Q: An arginine stands out from one of the target's helices, beside a stretch of leucines and valines. The protein is Golgi-specific brefeldin A-resistance guanine nucleotide exchange factor 1, and the binder is a 64-residue minibinder.

Target sequence: MVDKNIYIVQGEIGTVVGSIKRNSRWNTHTPLDEEQDPLLNSFGNLKEILNSIKELSDIEPNIFLRPFLEVVRSEDTTGPITGLALTSVNKFLSYGLIDVTASATLHKEPEL

Starting binder: MTREEIKILLLLREAFRQGAPRETYIAIADVFLNLMDNGELPSKEELEKKPGLTPEFVEEIYSI

Computed backbone of the complex, before any changes:
Amino acid sequence: MVDKNIYIVQGEIGTVVGSIKRNSRWNTHTPLDEEQDPLLNSFGNLKEILNSIKELSDIEPNIFLRPFLEVVRSEDTTGPITGLALTSVNKFLSYGLIDVTASATLHKEPEL
Amino acid sequence: MTREEIKILLLLREAFRQGAPRETYIAIADVFLNLMDNGELPSKEELEKKPGLTPEFVEEIYSI
Repeated sequence: MVDKNIYIVQGEIGTVVGSIKRNSRWNTHTPLDEEQDPLLNSFGNLKEILNSIKELSDIEPNIFLRPFLEVVRSEDTTGPITGLALTSVNKFLSYGLIDVTASATLHKEPEL
Repeated sequence: MTREEIKILLLLREAFRQGAPRETYIAIADVFLNLMDNGELPSKEELEKKPGLTPEFVEEIYSI
């Protein structure tokens, strides 16, 4: 049984990868191979990692964030693709897939 | 994730919420990826030279 959080990340991979591939076909008239595109290769590596784990919490969030942030940093994509990747990152934060309380919890009082 | 990585990620979300230009997103994402890869923030001087990082964003990064 696969953790639902893994399905969420996989769905976002599909959205961004699909947009990159459509943009590549439009601009080059030739489909890009995943091996030849660093961004697609990065997502491919993440897909393999996600297939090997049972819970998303088995990996550090940096691991699943990295390909999306590489899209955001890339000057080889377009504004709409950047927006899709940022939307994915925002979803990961909103759904609680990333524990952002680590710095705040250093001062948290364990006793109430 | 480290405290610095969390802060930079939340800054990226805030820039996105504000509708910042794409240059800002590129710069903040680059800071995050370098922090992840190298374990250190770029120098304040280097950040001040980055296109898309306003002085306010640079100060936010270093105001821990």

How do they meet?

A: That arginine is the target's Arg73. The binder's second helix lies against it, while the first covers the target's Leu65, Leu86 and Leu93. All structures and binding effects here are computed, and none is measured. Each variant mutates the binder and is compared with the parent, the best design so far.

Q: Binder Arg13 rests against the target's Asn90 and Leu93. Would Arg13Lys hurt the grip?

A: No, predicted binding holds steady. Lysine keeps Leu93 but lets go of Asn90, suggesting that a long side chain against the leucine is enough.

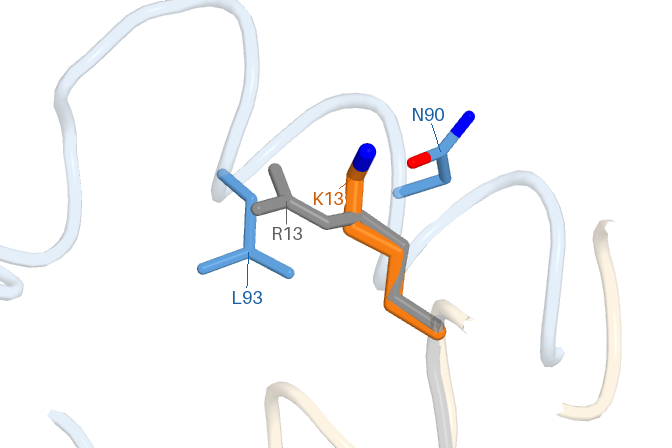
Arg13Lys near target Asn90 and Leu93, with the old side chain gray, the new one orange and target residues blue. Only one of the repeated predictions is pictured each time, with dashes for its possible hydrogen bonds; the discussion ignores those that don't recur across predictions.

Q: In the first helix, Ile6 touches target Val100 and Leu12 touches target Leu86. Does Ile6Leu with Leu12Pro reduce affinity?

A: Yes, it reduces predicted affinity. Both contacts survive, but binder Met1 loses its backbone hydrogen bond to target Glu60 and its contact with Leu65. Proline may distort the helix, though neither mutation is tried alone.

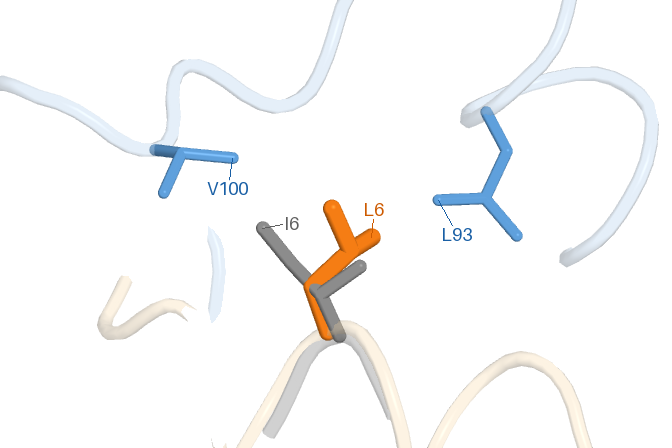
Ile6Leu near target Leu93 and Val100, with the old binder laid onto the new pose.

Q: Binder Arg3 leans on target Ser103. Does Arg3Thr make the binder stick better?

A: No, modelled binding stays roughly where it was. The shorter threonine only grazes Ser103, so that contact probably contributes little.

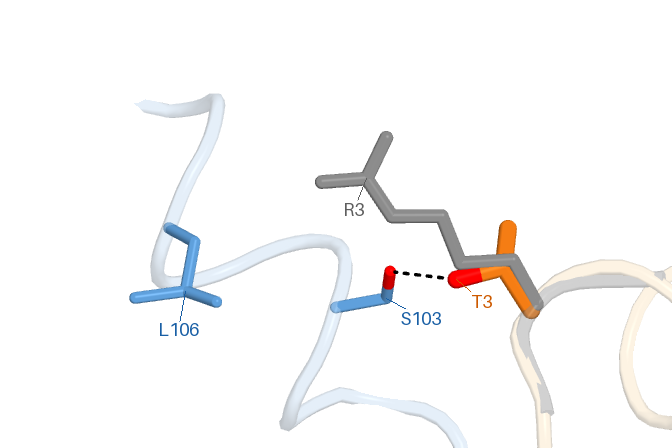
Arg3Thr near target Ser103 and Leu106.

Q: Asp37, in the second helix, forms a salt bridge with target Arg66. Is Asp37Tyr an upgrade over the parent?

A: No, it's predicted to be a sideways move. Tyrosine lies against Arg66 and hydrogen bonds to target Glu70, which may make up for the lost charge pair.

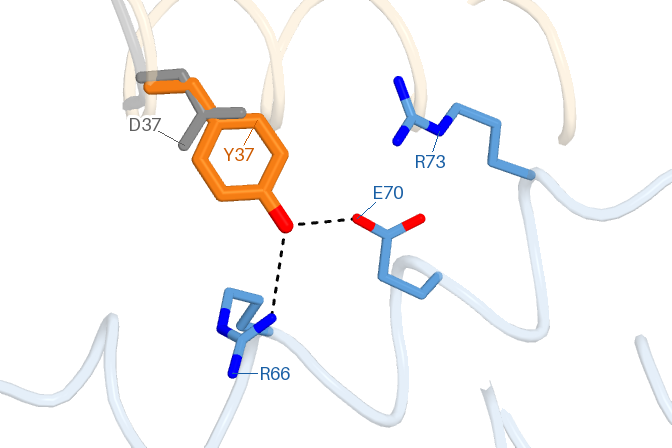
Asp37Tyr near target Arg66, Glu70 and Arg73.

Q: Binder Asp30 sits against target Arg73 and forms a salt bridge with it. What would you anticipate from Asp30Phe?

A: Essentially no change in computed binding. The ring still contacts Arg73. Arginine pairs well with aromatic faces as well as acids, so one interaction plausibly replaces the other.

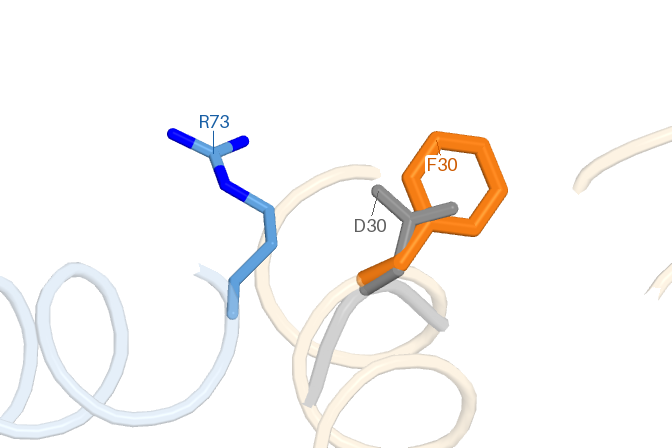
Asp30Phe beside target Arg73.

Q: Binder Phe32 covers target Leu69. Would Phe32Leu, together with Asp30Phe at the Arg73 salt bridge, loosen the hold?

A: No, binding is expected to hold steady. Phe30 again meets Arg73, and Leu32 still reaches Leu69, which apparently needs no aromatic partner.

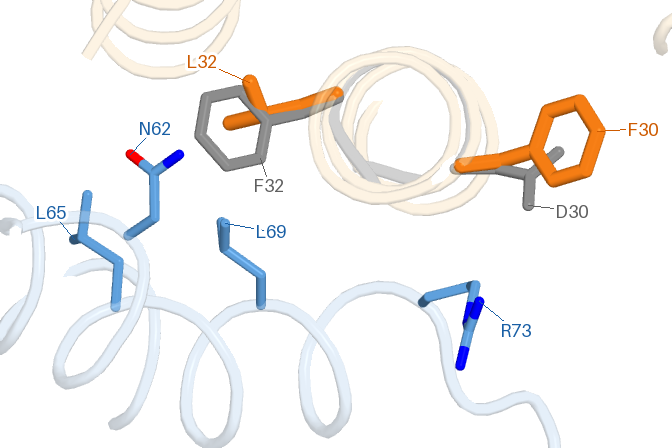
Phe32Leu and Asp30Phe near target Asn62, Leu65, Leu69 and Arg73.

Q: Binder Phe16 and Tyr25 meet target Leu86 from different helices. Does Phe16Trp with Tyr25Gln lower affinity?

A: No, it leaves predicted affinity as is. Tryptophan spreads across the target's Leu86, Thr87 and Asn90, while glutamine only brushes Val72, Thr82 and Leu86. A gain at one position could be masking a loss at the other.

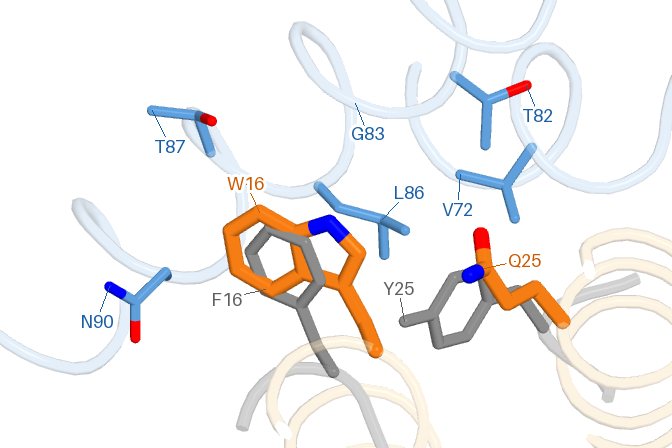
Phe16Trp and Tyr25Gln near target Val72, Thr82, Leu86, Thr87 and Asn90.

Q: Take Phe16 on target Leu86 again, and Asp37 paired with target Arg66. Does Phe16Tyr with Asp37Pro improve binding?

A: No, it makes predicted binding worse. Tyrosine keeps Leu86 and adds a hydrogen bond to target Thr87, but proline makes no lasting contact. Unlike Tyr37 earlier, it offers nothing in place of the salt bridge and may disturb the helix, making it the likelier culprit.

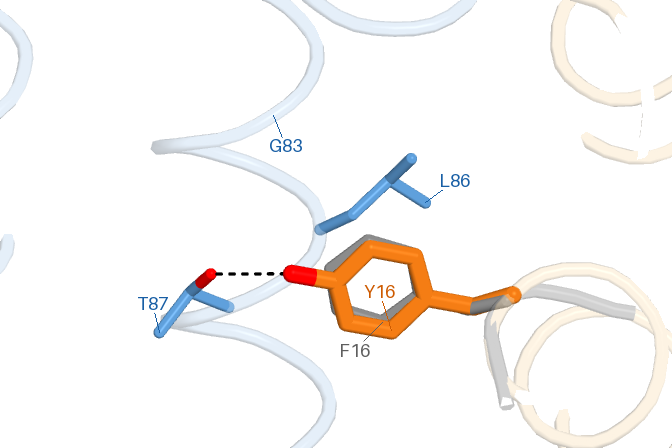
Phe16Tyr near target Gly83, Leu86 and Thr87.

Q: Binder Met1 touches the target's Pro61 and Leu65, and its backbone hydrogen bonds to Glu60. Is Met1Phe an upgrade when paired with Phe16Val over Leu86?

A: No, it's a predicted downgrade. Phe1 adds contacts with the target's Asn62 and Ile98 but loses the hydrogen bond. Val16 still touches Leu86, with a much smaller side chain. Either change could be responsible.

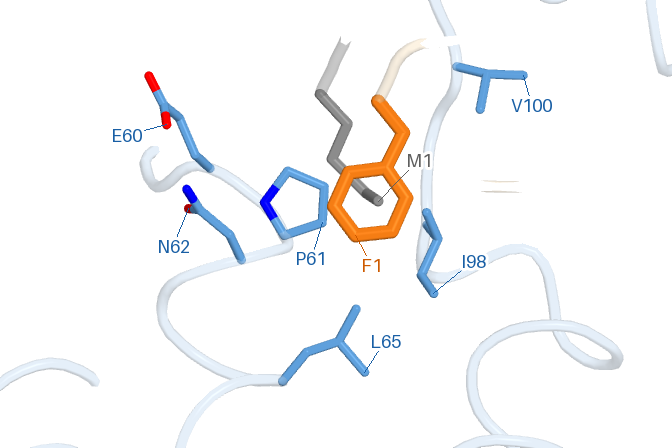
Met1Phe near target Glu60, Pro61, Asn62, Leu65, Ile98 and Val100.

Q: Arg3 touches target Ser103, and Ala29, in the second helix, nestles against the target's Val72 and Arg73. What do you expect from Arg3Glu with Ala29Gly?

A: Essentially no change in modelled binding. Glutamate still meets Ser103, so the charge there seems unimportant. Glycine hardly reaches Arg73, but binder Leu12 now touches Val72, perhaps standing in for the missing methyl group.

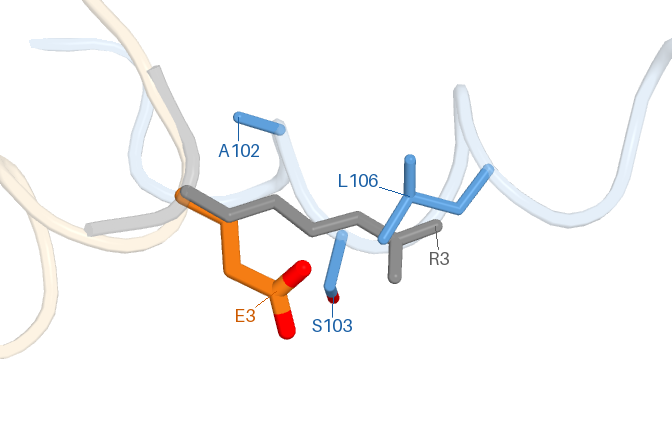
Arg3Glu near target Ala102, Ser103 and Leu106.

Q: Would Tyr25His, replacing a ring that rests on target Leu86, weaken the grip?

A: No, computed binding holds steady. Histidine keeps that contact. Along with the earlier glutamine, this suggests that position 25 tolerates smaller, polar side chains.

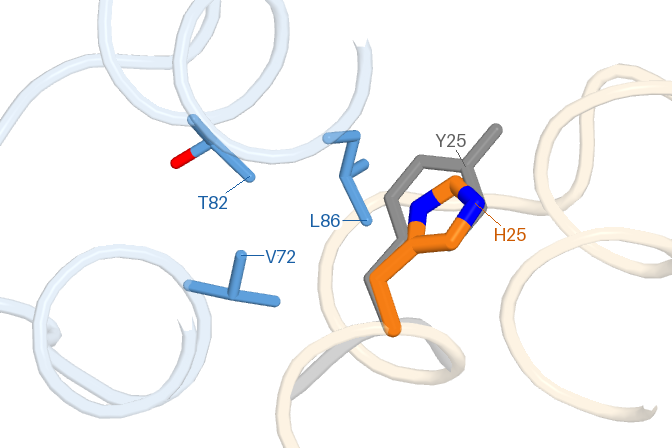
Tyr25His near target Val72, Thr82 and Leu86.

Q: Binder Ile26 lies against target Arg73, while Phe57, in the fourth helix, has no lasting target contact. Does Ile26Arg with Phe57Met reduce affinity?

A: No, it raises predicted affinity, and this variant becomes the parent. Arg26 keeps Arg73 and extends to target Glu75, while binder Arg22 gains a contact with target Gly79. A positive side chain near Glu75 may help, though no salt bridge appears. Met57 stays off the interface but could affect the fold, so neither mutation can take the credit alone.

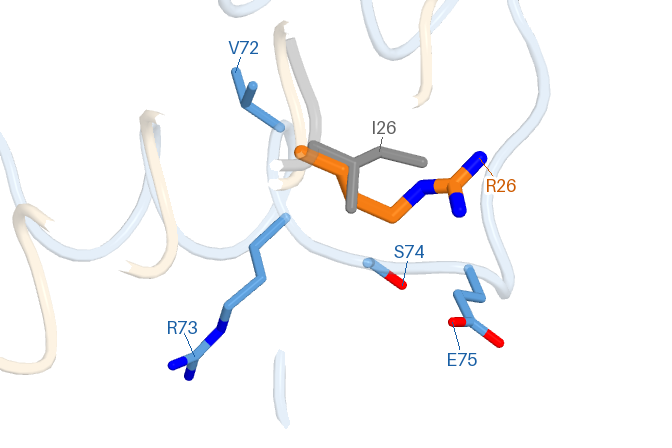
Ile26Arg near target Val72, Arg73, Ser74 and Glu75.

Q: Arg26 now spans the target's Arg73 and Glu75, and Met1 sits by Glu60, Pro61 and Leu65. Does Met1Val with Arg26Trp make the binder stick better?

A: No, modelled binding gets worse. Tryptophan keeps both neighbors and hydrogen bonds to the backbone of target Ser74, but the positive charge is gone. Valine touches Pro61 and Ile98, giving up Leu65 and the Glu60 bond, and binder Leu9 slips off Leu65 and Ile98. Both Met1 replacements lose that bond in weaker variants, although each comes with another mutation.

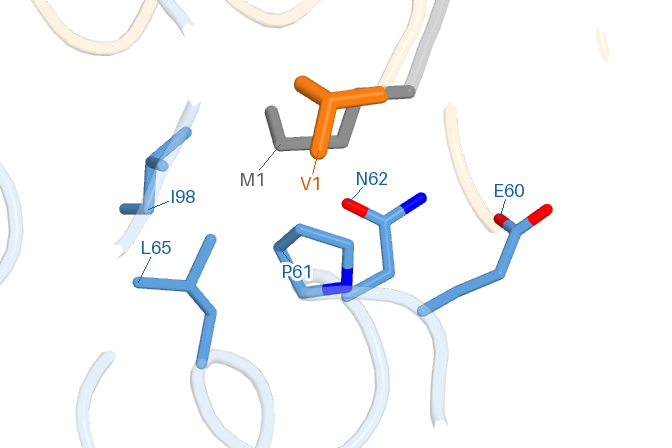
Met1Val near target Glu60, Pro61, Asn62, Leu65 and Ile98.

Q: In this parent, Arg13 touches target Leu93, and Phe32 touches the target's Asn62 and Leu69. Is Arg13Lys with Phe32Leu an upgrade?

A: No, the prediction is a sideways move. Lysine keeps Leu93, and leucine keeps Leu69 while dropping Asn62. As before, preserving the hydrophobic contacts seems sufficient.

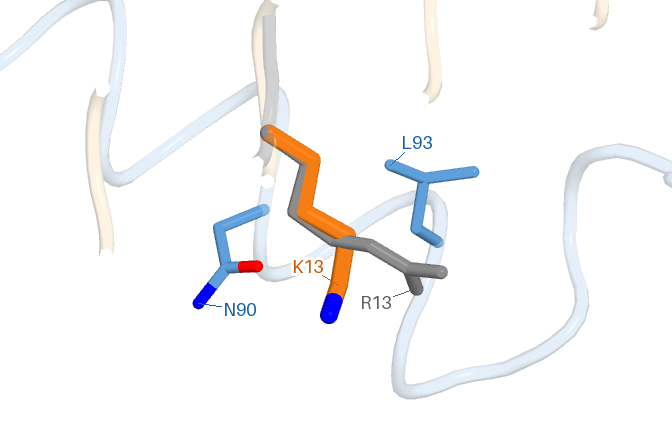
Arg13Lys near target Asn90 and Leu93.

Q: Leu12 rests on target Leu86, and Ala29 on the target's Val72 and Arg73. What would you anticipate from Leu12Phe with Ala29Leu?

A: A large decline in predicted binding. Both positions change partners: Phe12 meets the target's Val89, Asn90 and Leu93, and Leu29 meets Leu69, Leu86 and Val89. Binder Met1 and Leu9 lose target Leu65, and Arg22 loses its hydrogen bond to the backbone of target Thr77. The added bulk probably forces the helices out of their seat.

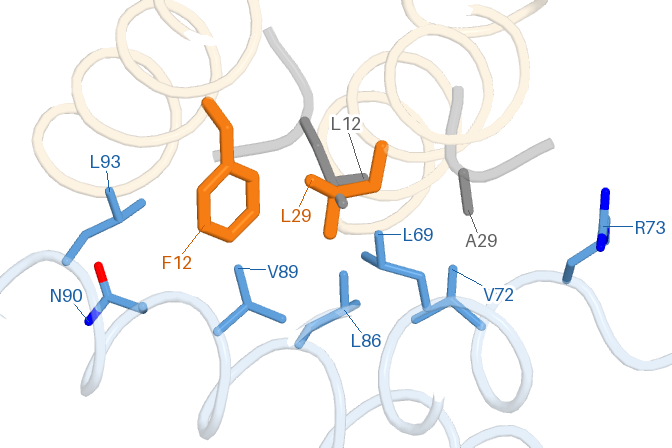
Ala29Leu and Leu12Phe near target Leu69, Val72, Arg73, Leu86, Val89, Asn90 and Leu93.

Q: Would Ala29Met, at that spot by target Val72 and Arg73, hurt the grip when combined with Phe32Leu by Asn62 and Leu69?

A: Yes, it is expected to weaken binding. Methionine adds Leu69 to its contacts, and Leu32 keeps only Leu69. Binder Asp30 loses its salt bridge to Arg73, and Leu9 leaves the target's Leu65 and Ile98. Since Phe32Leu is tolerated in other pairings, crowding at position 29 is the likelier cause.

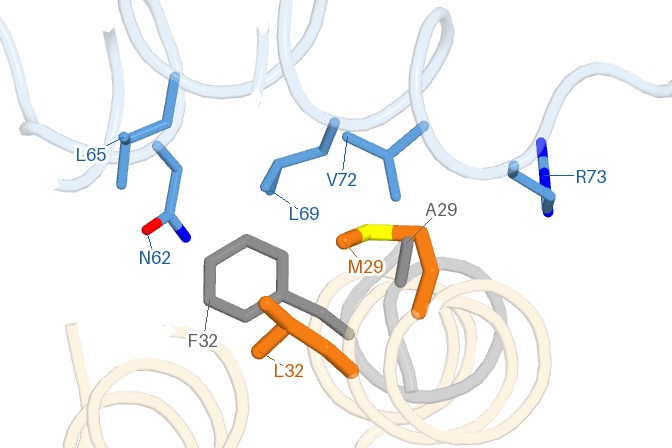
Ala29Met and Phe32Leu near target Asn62, Leu65, Leu69, Val72 and Arg73.

Q: Binder Glu5 only grazes target Asn62 in this parent. Does Glu5Asn reduce affinity if Ala29Gly also removes the methyl against Val72 and Arg73?

A: No, computed affinity stays as is. Asn5 remains at the fringe of Asn62, and Gly29 makes no lasting contact. Position 29 apparently matters more for being small than for what it touches.

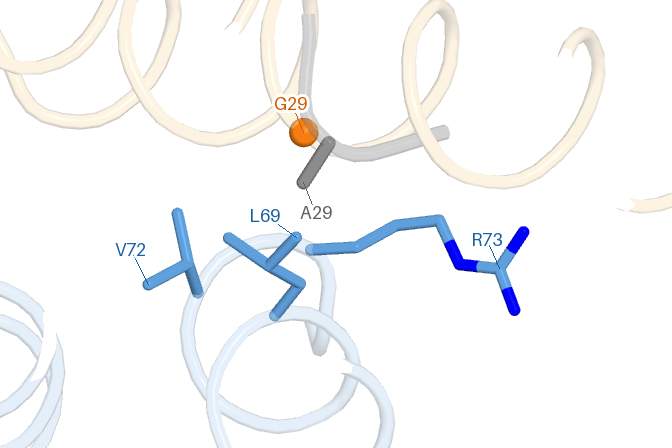
Ala29Gly near target Leu69, Val72 and Arg73.

Q: Ile64, at the binder's C terminus, has no lasting contact with the target. Does Ile64Asn make the binder stick better?

A: Yes, it improves predicted binding and is carried forward. Asparagine doesn't engage the target either, so the contacts don't explain the gain. A polar residue may simply suit the chain's end better.

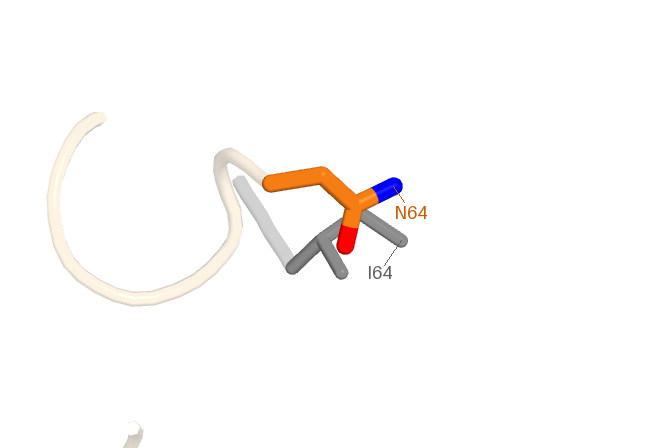
Ile64Asn, with no target residue close enough to be drawn.

Q: Which design comes out best overall?

A: The one carrying Ile26Arg, Phe57Met and Ile64Asn. It is predicted to bind far better than the starting design, with a confidently modelled interface.

Final binder: MTREEIKILLLLREAFRQGAPRETYRAIADVFLNLMDNGELPSKEELEKKPGLTPEMVEEIYSN

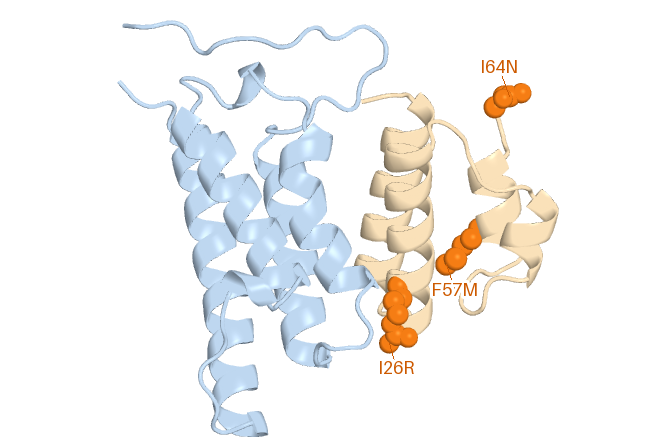
The whole final complex, with the target pale blue, the binder pale orange and the side chains that differ from the start as orange spheres.

Q: What does this target want from a binder?

A: The predictions favor hydrophobic side chains along its leucine-rich face: binder Leu9 against Leu65, Leu93 and Ile98, Leu12 and a large ring at position 16 over Leu86, and Phe32 or leucine with Leu33 over Leu69. At the edges, they favor keeping Met1 by target Glu60, Arg26 by target Arg73 and Glu75, and Arg22 hydrogen bonded to target Thr77 and Thr82. Leu9, Arg22 and Leu33 are never mutated, so their case rests on contacts alone.

Binder positions 30 and 37 face the target's Arg73 and Arg66, and each accepts aspartate or an aromatic residue. Positions 3, 13 and 25 allow some variety, and changes away from the interface can matter too. Although the evidence comes from paired mutations, the predictions favor alanine or glycine at position 29, and argue against added bulk at 12 or 29 and against proline in the contacting helices.